User: The target is ribosomal protein uS17 from Thermus thermophilus, and the binder is a nanobody.

Target: PKKVLTGVVVSDKMQKTVTVLVERQFPHPLYGKVIKRSKKYLAHDPEEKYKLGDVVEIIESRPISKRKRFRVLRLVESGRMDLVEKYLIRRQNYESLSKRGGKA

Starting binder: EVQLVESGGRLVRTGGSLRLSCAASGFSISGYSMGWFRQAPGKEREVVAAIAALGGLTWHADFVKGRFTISRDNAKNTVYLQMNSLKPEDTAVYYCAARKPGAGPGAESYLYWGQGTQVTVSS

Predicted starting complex, target first:
């Protein structure tokens, strides 16, 4: 059956497409502690009715394009700009550390 | 000391336009996510619009979509709310508020608040 995922819209700049950040958890392969990872999915939004800060369910569908294999199923919650900001802070920190390599 | 001071609220006719300003002092808004809230008599305070500290991203409540636009001018340490196509149901006290990025979206997560400016829309 088709996979359903829940996440927050972190970009709505593309035509008929939103970028949805989905967090997942799994046990660390060596230590068994739960770790969290996130992944961005492109989800089809043909009526362009979903926006930044929307928490949505996305469902697996036939490929709509090379990278777009999900569509937005429904809105769960609106206005979660806090989640968008946490994502941006995390991304900004990661990019900064990567670029700073050996500098101090 | 930290202060947010709203201005620009007044009586306007249905269909009219109004621009609210929120001048900040004692801190730089550039590090904060800013929001406009409103509260009508007998109703709970509700978020109208928000503007992120990062990336200049904005959010507007569905009930004001297409009519209100939040913006910021970090150099002037000021946040704005452009209000177009005003309706009598927009009548409320409008509050400017600041929160740290990533803090929750509800009023309880905002650290600094202005005293409000009254907007009245006549029919």
């Amino acid at each position: 059956p088709k996979k359903v995922l829940t996440g927050v819209v972190v970009s709505d700049k593309m035509q008929k497409t939103v970028t949805v950040l989905v967090e997942r958890q799994f046990p660390h392969p060596l230590y068994g502690k739960v770790i969290k990872r996130s992944k961005k999915y492109l989800a089809h939004d043909p009526e362009e009715k979903y926006k930044l800060g929307d928490v949505v369910e996305i469902i697996e569908s036939r490929p709509i394009s090379k990278r777009k294999r999900f569509r937005v199923l429904r809105l769960v919650e609106s206005g979660r700009m806090d989640l968008v900001e946490k994502y941006l802070i995390r991304r900004q920190n990661y990019e900064s550390l990567s670029k700073r390599g050996g500098k101090a | 000391e930290v202060q947010l001071v709203e201005s620009g609220g007044r009586l306007v006719r249905t269909g009219g336009s109004l621009r609210l300003s929120c001048a900040a002092s004692g801190f730089s808004i550039s590090g904060y996510s800013m929001g406009w809230f409103r509260q009508a008599p007998g109703k709970e305070r509700e978020v109208v619009a928000a503007i992120a500290a990062l990336g200049g991203l904005t959010w507007h409540a569905d009930f004001v979509k297409g009519r209100f636009t939040i913006s910021r001018d970090n150099a002037k340490n000021t946040v704005y709310l452009q209000m177009n196509s005003l309706k009598p149901e927009d009548t409320a006290v409008y509050y400017c508020a600041a929160r740290k990025p990533g803090a929750g979206p509800g009023a309880e997560s905002y650290l600094y608040w202005g005293q409000g400016t009254q907007v009245t829309v006549s029919s």

Where do they meet?

Reply: Every structure and binding outcome here is computed, not measured. Numbering is sequential along each chain, not by an antibody scheme.

The site is a target helix carrying Met81, Glu85, Leu88 and Ile89, plus nearby loops. The binder's CDR2 supplies hydrophobic packing, CDR1 and CDR3 reach target Glu85, and framework Asp62 pairs with target Lys51.

User: Does Ser33→His, Arg99→Lys and Gly104→Phe together hurt or help binding? Ser33 hydrogen-bonds to target Glu85, Arg99 salt-bridges to it, and Gly104 grazes target Asp82.

Reply: It is predicted to hurt greatly. No reliable pose emerges, perhaps because two polar partners of Glu85 change at once.

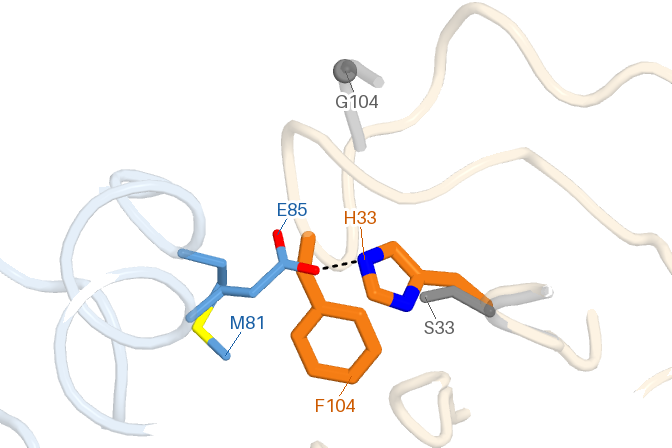
Gly104→Phe and Ser33→His near target Met81 and Glu85, with old side chains gray, new ones orange and target residues blue. Only one of the repeated predictions is pictured each time, with dashes for its possible hydrogen bonds; the text follows the consensus of the predictions, so the two can differ.

User: Could Leu54→Arg, Leu57→Val and Gly102→Trp weaken the interaction? The leucines cover target Leu52, Leu88 and Ile89, and Gly102's backbone hydrogen-bonds to target Glu85.

Reply: Yes, weaker binding is predicted, with no dependable placement. Lost hydrophobic packing or tryptophan's bulk may be responsible.

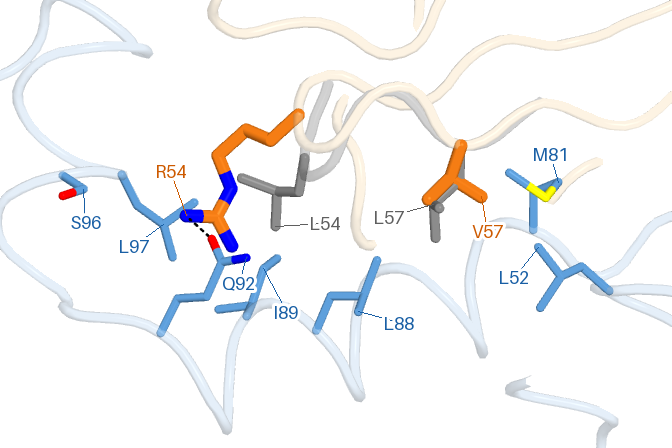
Leu54→Arg and Leu57→Val near target Leu52, Leu88 and Ile89.

User: Which way do Leu54→Ile and Pro105→Asn push binding? Leu54 rests against target Leu88 and Ile89, Pro105 against target Arg80 and Asp82.

Reply: Slightly upward in the prediction, making this the current lead. Ile54 keeps both contacts, while Asn105 hydrogen-bonds to target Gly79's backbone. That bond, which proline cannot donate, may contribute.

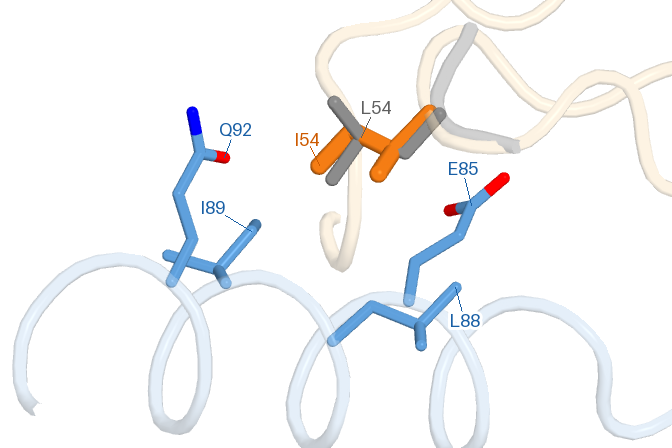
Leu54→Ile near target Leu88 and Ile89.

User: Is the variant with Ala52→Leu, Ala53→Phe and Leu111→Asp an improvement? Ala52 touches target Glu85, Ala53 brushes it, and Leu111 has no stable contact.

Reply: No, it is predicted to be roughly equal. Binder Leu52 adds target Met81, and Phe53 lies against target Glu85 and Ile89. However, Ile54 loses Ile89 and the framework loses target Lys51, possibly cancelling the gains.

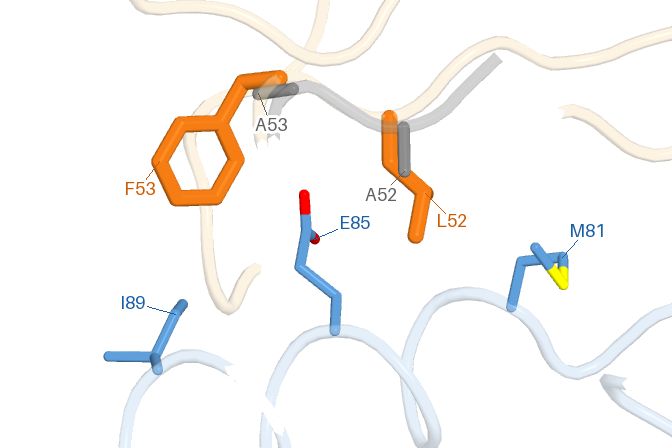
Ala52→Leu and Ala53→Phe near target Met81, Glu85 and Ile89.

User: Does Ala52→Leu hurt or help alongside Glu108→Tyr and Tyr110→Phe? Only Ala52 steadily touches the target, at Glu85.

Reply: The combination is predicted to hurt. Binder Leu52 adds target Met81 and Val84, and other contacts form, but Gly102 and Asn105 lose their hydrogen bonds to target Glu85 and Gly79. Those losses may outweigh the gains.

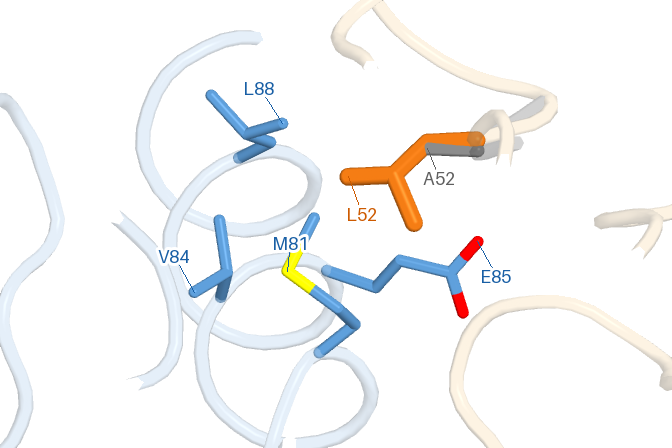
Ala52→Leu near target Met81, Val84 and Glu85.

User: Could Ala52→Leu with Ala53→Arg weaken the interaction? Both alanines sit by target Glu85.

Reply: Unlikely; predicted binding stays similar. The leucine again reaches target Met81 and Val84, and Arg53 salt-bridges to Glu85, but Gly102's bond there disappears, suggesting an even trade.

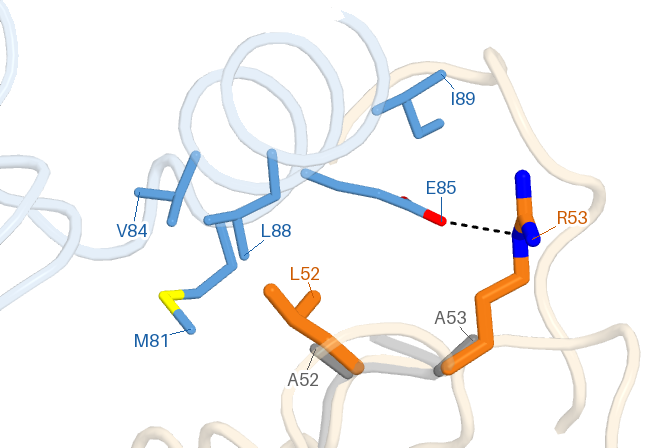
Ala52→Leu and Ala53→Arg near target Met81, Val84 and Glu85.

User: Where do Ala53→Arg, Ala103→Gly and Tyr110→Phe push binding? The alanines graze target Glu85 and Asp82 respectively; Tyr110 has no regular partner.

Reply: Sharply downward, by prediction, with no trustworthy pose. Such faint original contacts don't explain the drop.

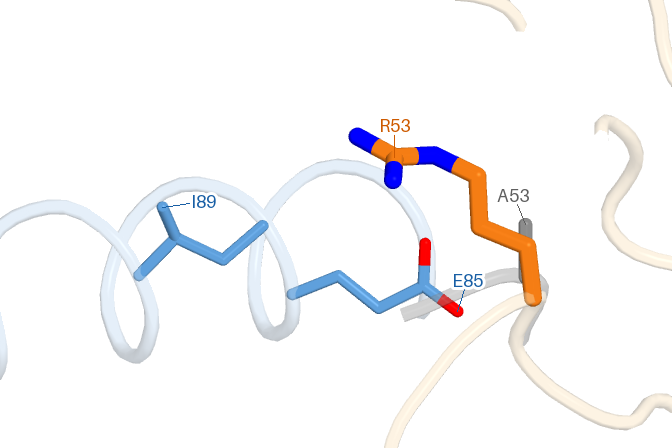
Ala53→Arg near target Glu85 and Ile89.

User: Would Ile54→Leu with Gly55→Leu improve on the current lead? Ile54 meets target Leu88 and Ile89; Gly55 touches nothing consistently.

Reply: No, it is modelled as about equal. Leu54 keeps both contacts, and Leu55 also leans on Leu88, apparently adding little to an already covered patch.

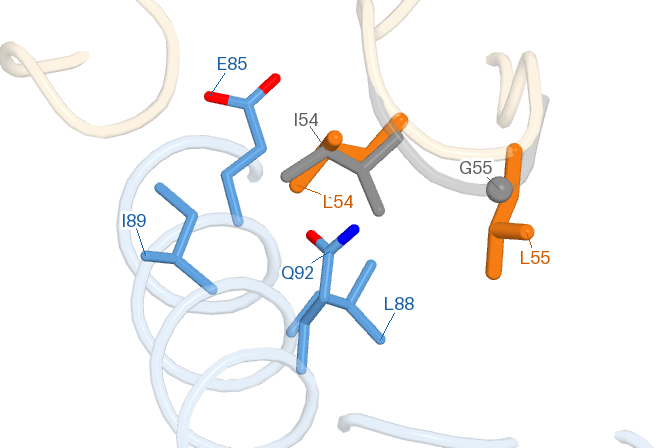
Ile54→Leu and Gly55→Leu near target Leu88 and Ile89.

User: Do Ile54→Tyr, Trp59→Leu and Asn105→Lys hurt or help? On the target, Ile54 contacts Leu88 and Ile89, Trp59 covers Gly79 and Met81, and Asn105 bonds to Gly79.

Reply: They are predicted to hurt badly, leaving the pose uncertain. Leucine may be a poor substitute for tryptophan's broad ring, though any of the three could contribute.

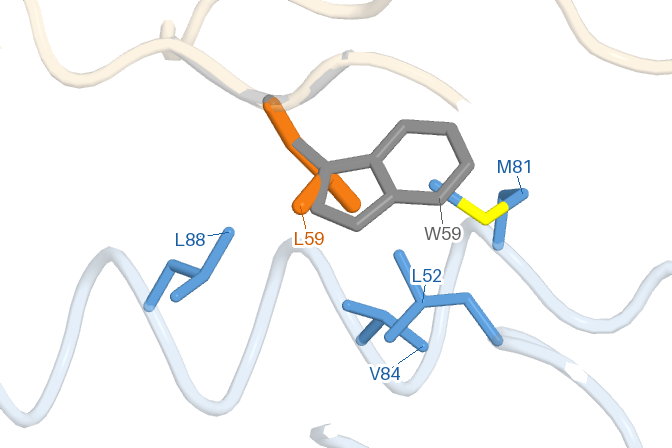
Trp59→Leu near target Leu52, Met81 and Val84.

User: Could Gly106→Val and Ala107→Arg weaken the interaction? Neither original residue has a lasting target contact.

Reply: Unlikely; they are predicted to strengthen it, and this becomes the current lead. Val106 packs against target Gly79 and Met81 and forms a backbone-to-backbone hydrogen bond with Gly79. Arg107 hydrogen-bonds to target Ser78, including its backbone, while Asn105 trades its Gly79 bond for target Glu77. Fastening CDR3 along this strand and loop plausibly outweighs losing Arg99's salt bridge and Ile54's contact with target Leu88.

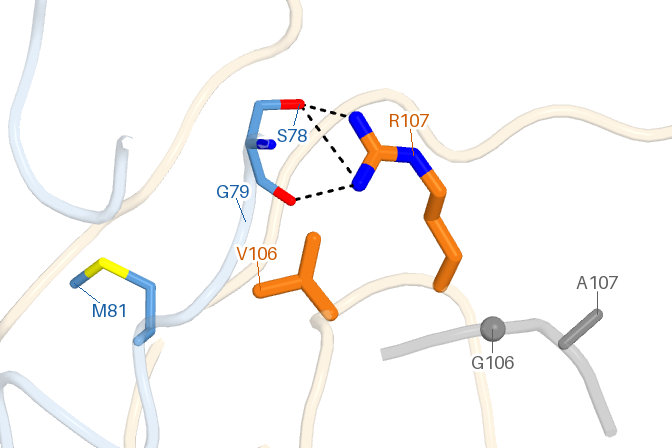
Gly106→Val and Ala107→Arg near target Ser78, Gly79 and Met81.

User: In which direction do Ser28→Thr, Ala53→Arg and Arg107→Asp push binding? Ser28 lacks a steady partner, Ala53 brushes target Glu85, and Arg107 holds target Ser78.

Reply: Downward in the prediction, and the pose moves. Arg53's backbone bonds to Glu85. Asp107 salt-bridges to target Arg80 but sits near target Glu77, so charge repulsion and the lost Ser78 bonds may be the cost.

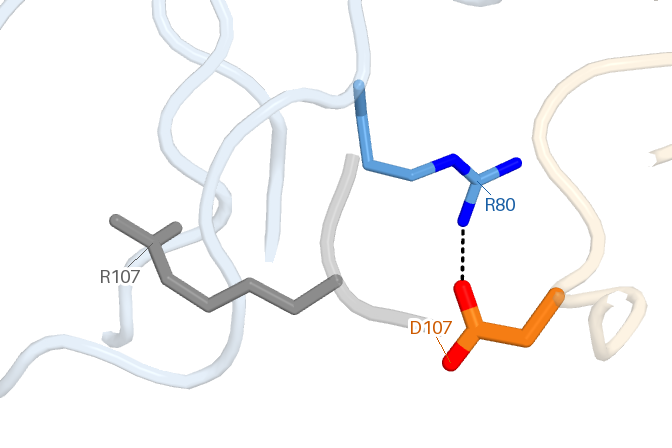
Arg107→Asp near target Arg80.

User: Is Ala52→Leu with Gly55→Glu an improvement? Ala52 touches target Glu85; Gly55 has no stable contact.

Reply: No, a predicted step backward. The leucine adds target Met81 and Glu55 pairs with target Arg91, but the binder shifts. Leu57 loses target Met81, Val84 and Leu88, packing that may matter more than the new salt bridge.

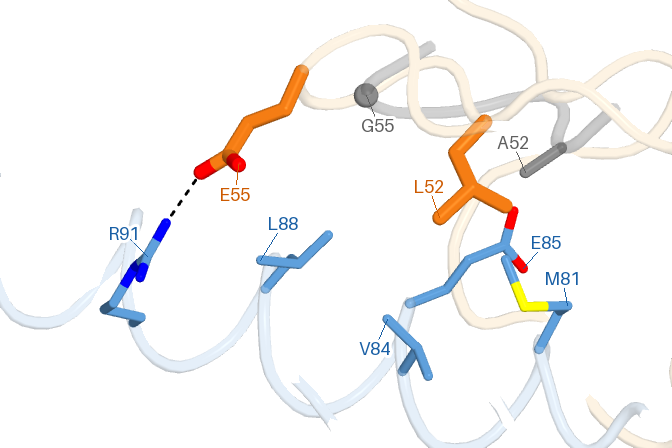
Ala52→Leu and Gly55→Glu near target Met81, Glu85 and Arg91.

User: Do Ala52→Leu, Gly55→Arg and Val106→Phe hurt or help? The first two start as before, and Val106 holds target Gly79 and Met81.

Reply: Neither, by prediction. Phe106 keeps the packing but loses the backbone bond, and Arg55 approaches positively charged target Lys13 and Arg91. Binder Leu52 reaching Met81 and Arg99 regaining target Glu85 may compensate.

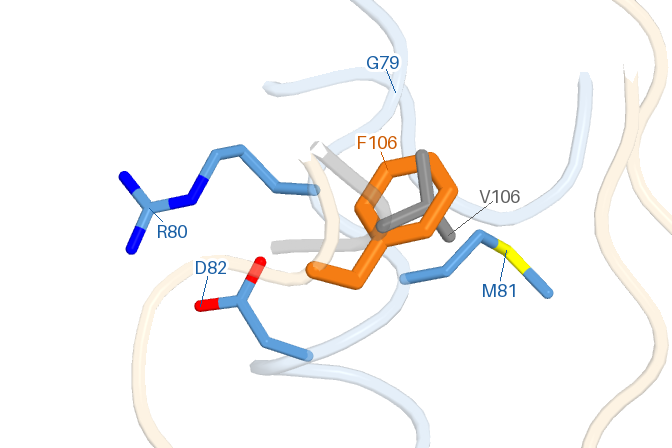
Val106→Phe near target Gly79, Met81 and Asp82.

User: Could Trp59→Ser and Gly102→Asn weaken the interaction? Trp59 spans target Lys51, Gly79 and Met81; Gly102 now only skims target Asp82 and Glu85.

Reply: Yes, severe weakening is predicted, without a credible pose. Both variants removing Trp59 fare very poorly, suggesting its ring matters, although neither isolates it.

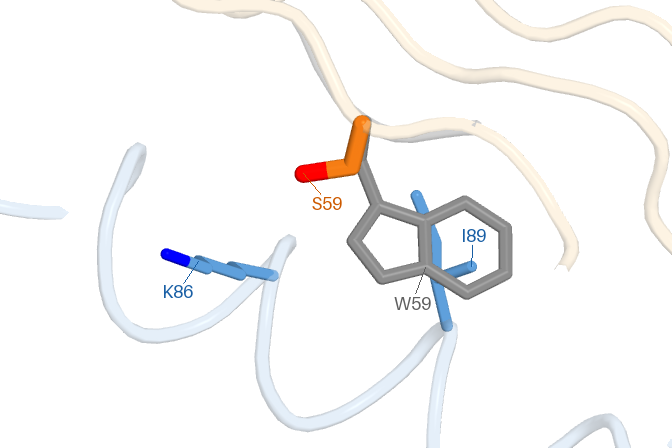
Trp59→Ser with target Lys86 and Ile89.

User: Which way do Ala52→Leu, Ala53→Arg and Lys100→Leu push binding? Ala52 touches target Glu85, Ala53 grazes it, and Lys100 has no consistent contact.

Reply: Upward in the prediction, so this becomes the current lead. Binder Leu52 lies against target Met81 and Glu85, Arg53 only brushes Glu85, and Leu100 finds no steady partner. The contacts don't settle the cause: the first two replacements were neutral earlier, so Leu100 or the altered CDR3 may matter.

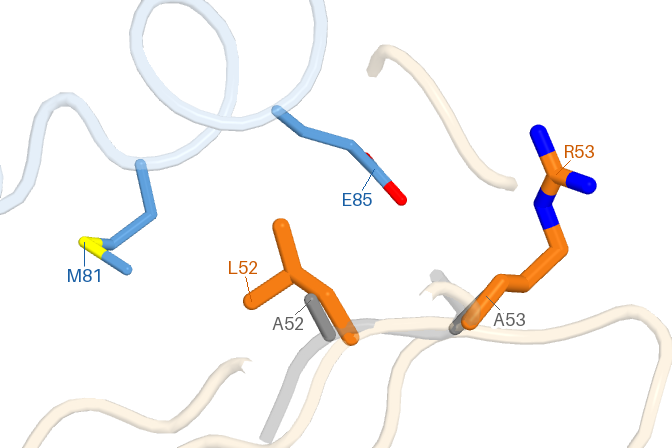
Ala52→Leu and Ala53→Arg near target Met81 and Glu85.

User: Does Ser28→Thr with Val106→Phe improve on that? Ser28 has no stable contact; Val106 bonds to target Gly79 and touches target Met81.

Reply: No, it is a large predicted step backward, with no reliable placement. Phenylalanine was tolerated in another combination, so any crowding would depend on its neighbors, and Thr28 cannot be excluded.

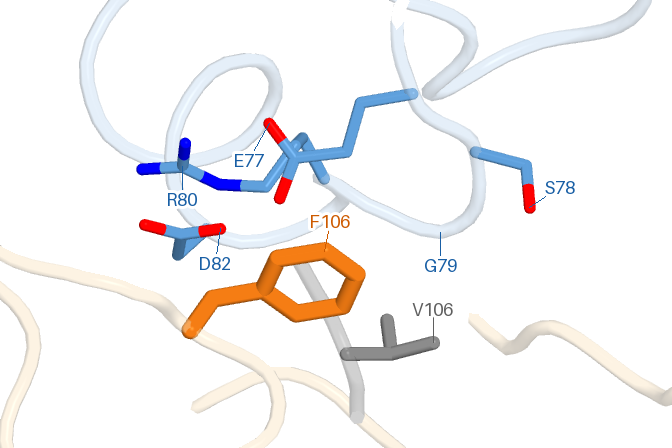
Val106→Phe near target Ser78, Gly79 and Arg80.

User: Which design is best overall?

Reply: The one carrying Ala52→Leu, Ala53→Arg, Leu54→Ile, Lys100→Leu, Pro105→Asn, Gly106→Val and Ala107→Arg. It is predicted to be far better than the start, with moderate confidence in its interface.

Final binder: EVQLVESGGRLVRTGGSLRLSCAASGFSISGYSMGWFRQAPGKEREVVAAILRIGGLTWHADFVKGRFTISRDNAKNTVYLQMNSLKPEDTAVYYCAARLPGAGNVRESYLYWGQGTQVTVSS

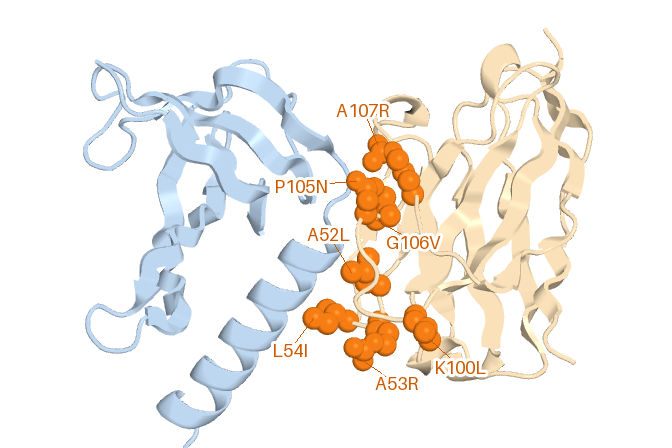
The final complex, with the target pale blue, the binder pale orange and changed side chains as orange spheres.

User: What does this target want from a binder?

Reply: The predictions favor a hydrophobic CDR2, with Leu52, Ile54 and Leu57 against the target helix and a broad aromatic Trp59 over target Lys51, Gly79 and Met81. An acidic binder Asp62 complements that lysine.

In CDR3, they favor hydrogen bonds to target Glu77, Ser78 and Gly79, made by polar Asn105, compact hydrophobic Val106 through its backbone, and the long donor Arg107.

They disfavor variants that shrink Trp59, put acids at binder positions 55 or 107, or put arginine or tyrosine at 54, and bulk at 106 looks risky. These replacements all come in combinations, so individual blame is uncertain. A new salt bridge does not reliably improve predicted binding when existing packing or hydrogen bonds are lost.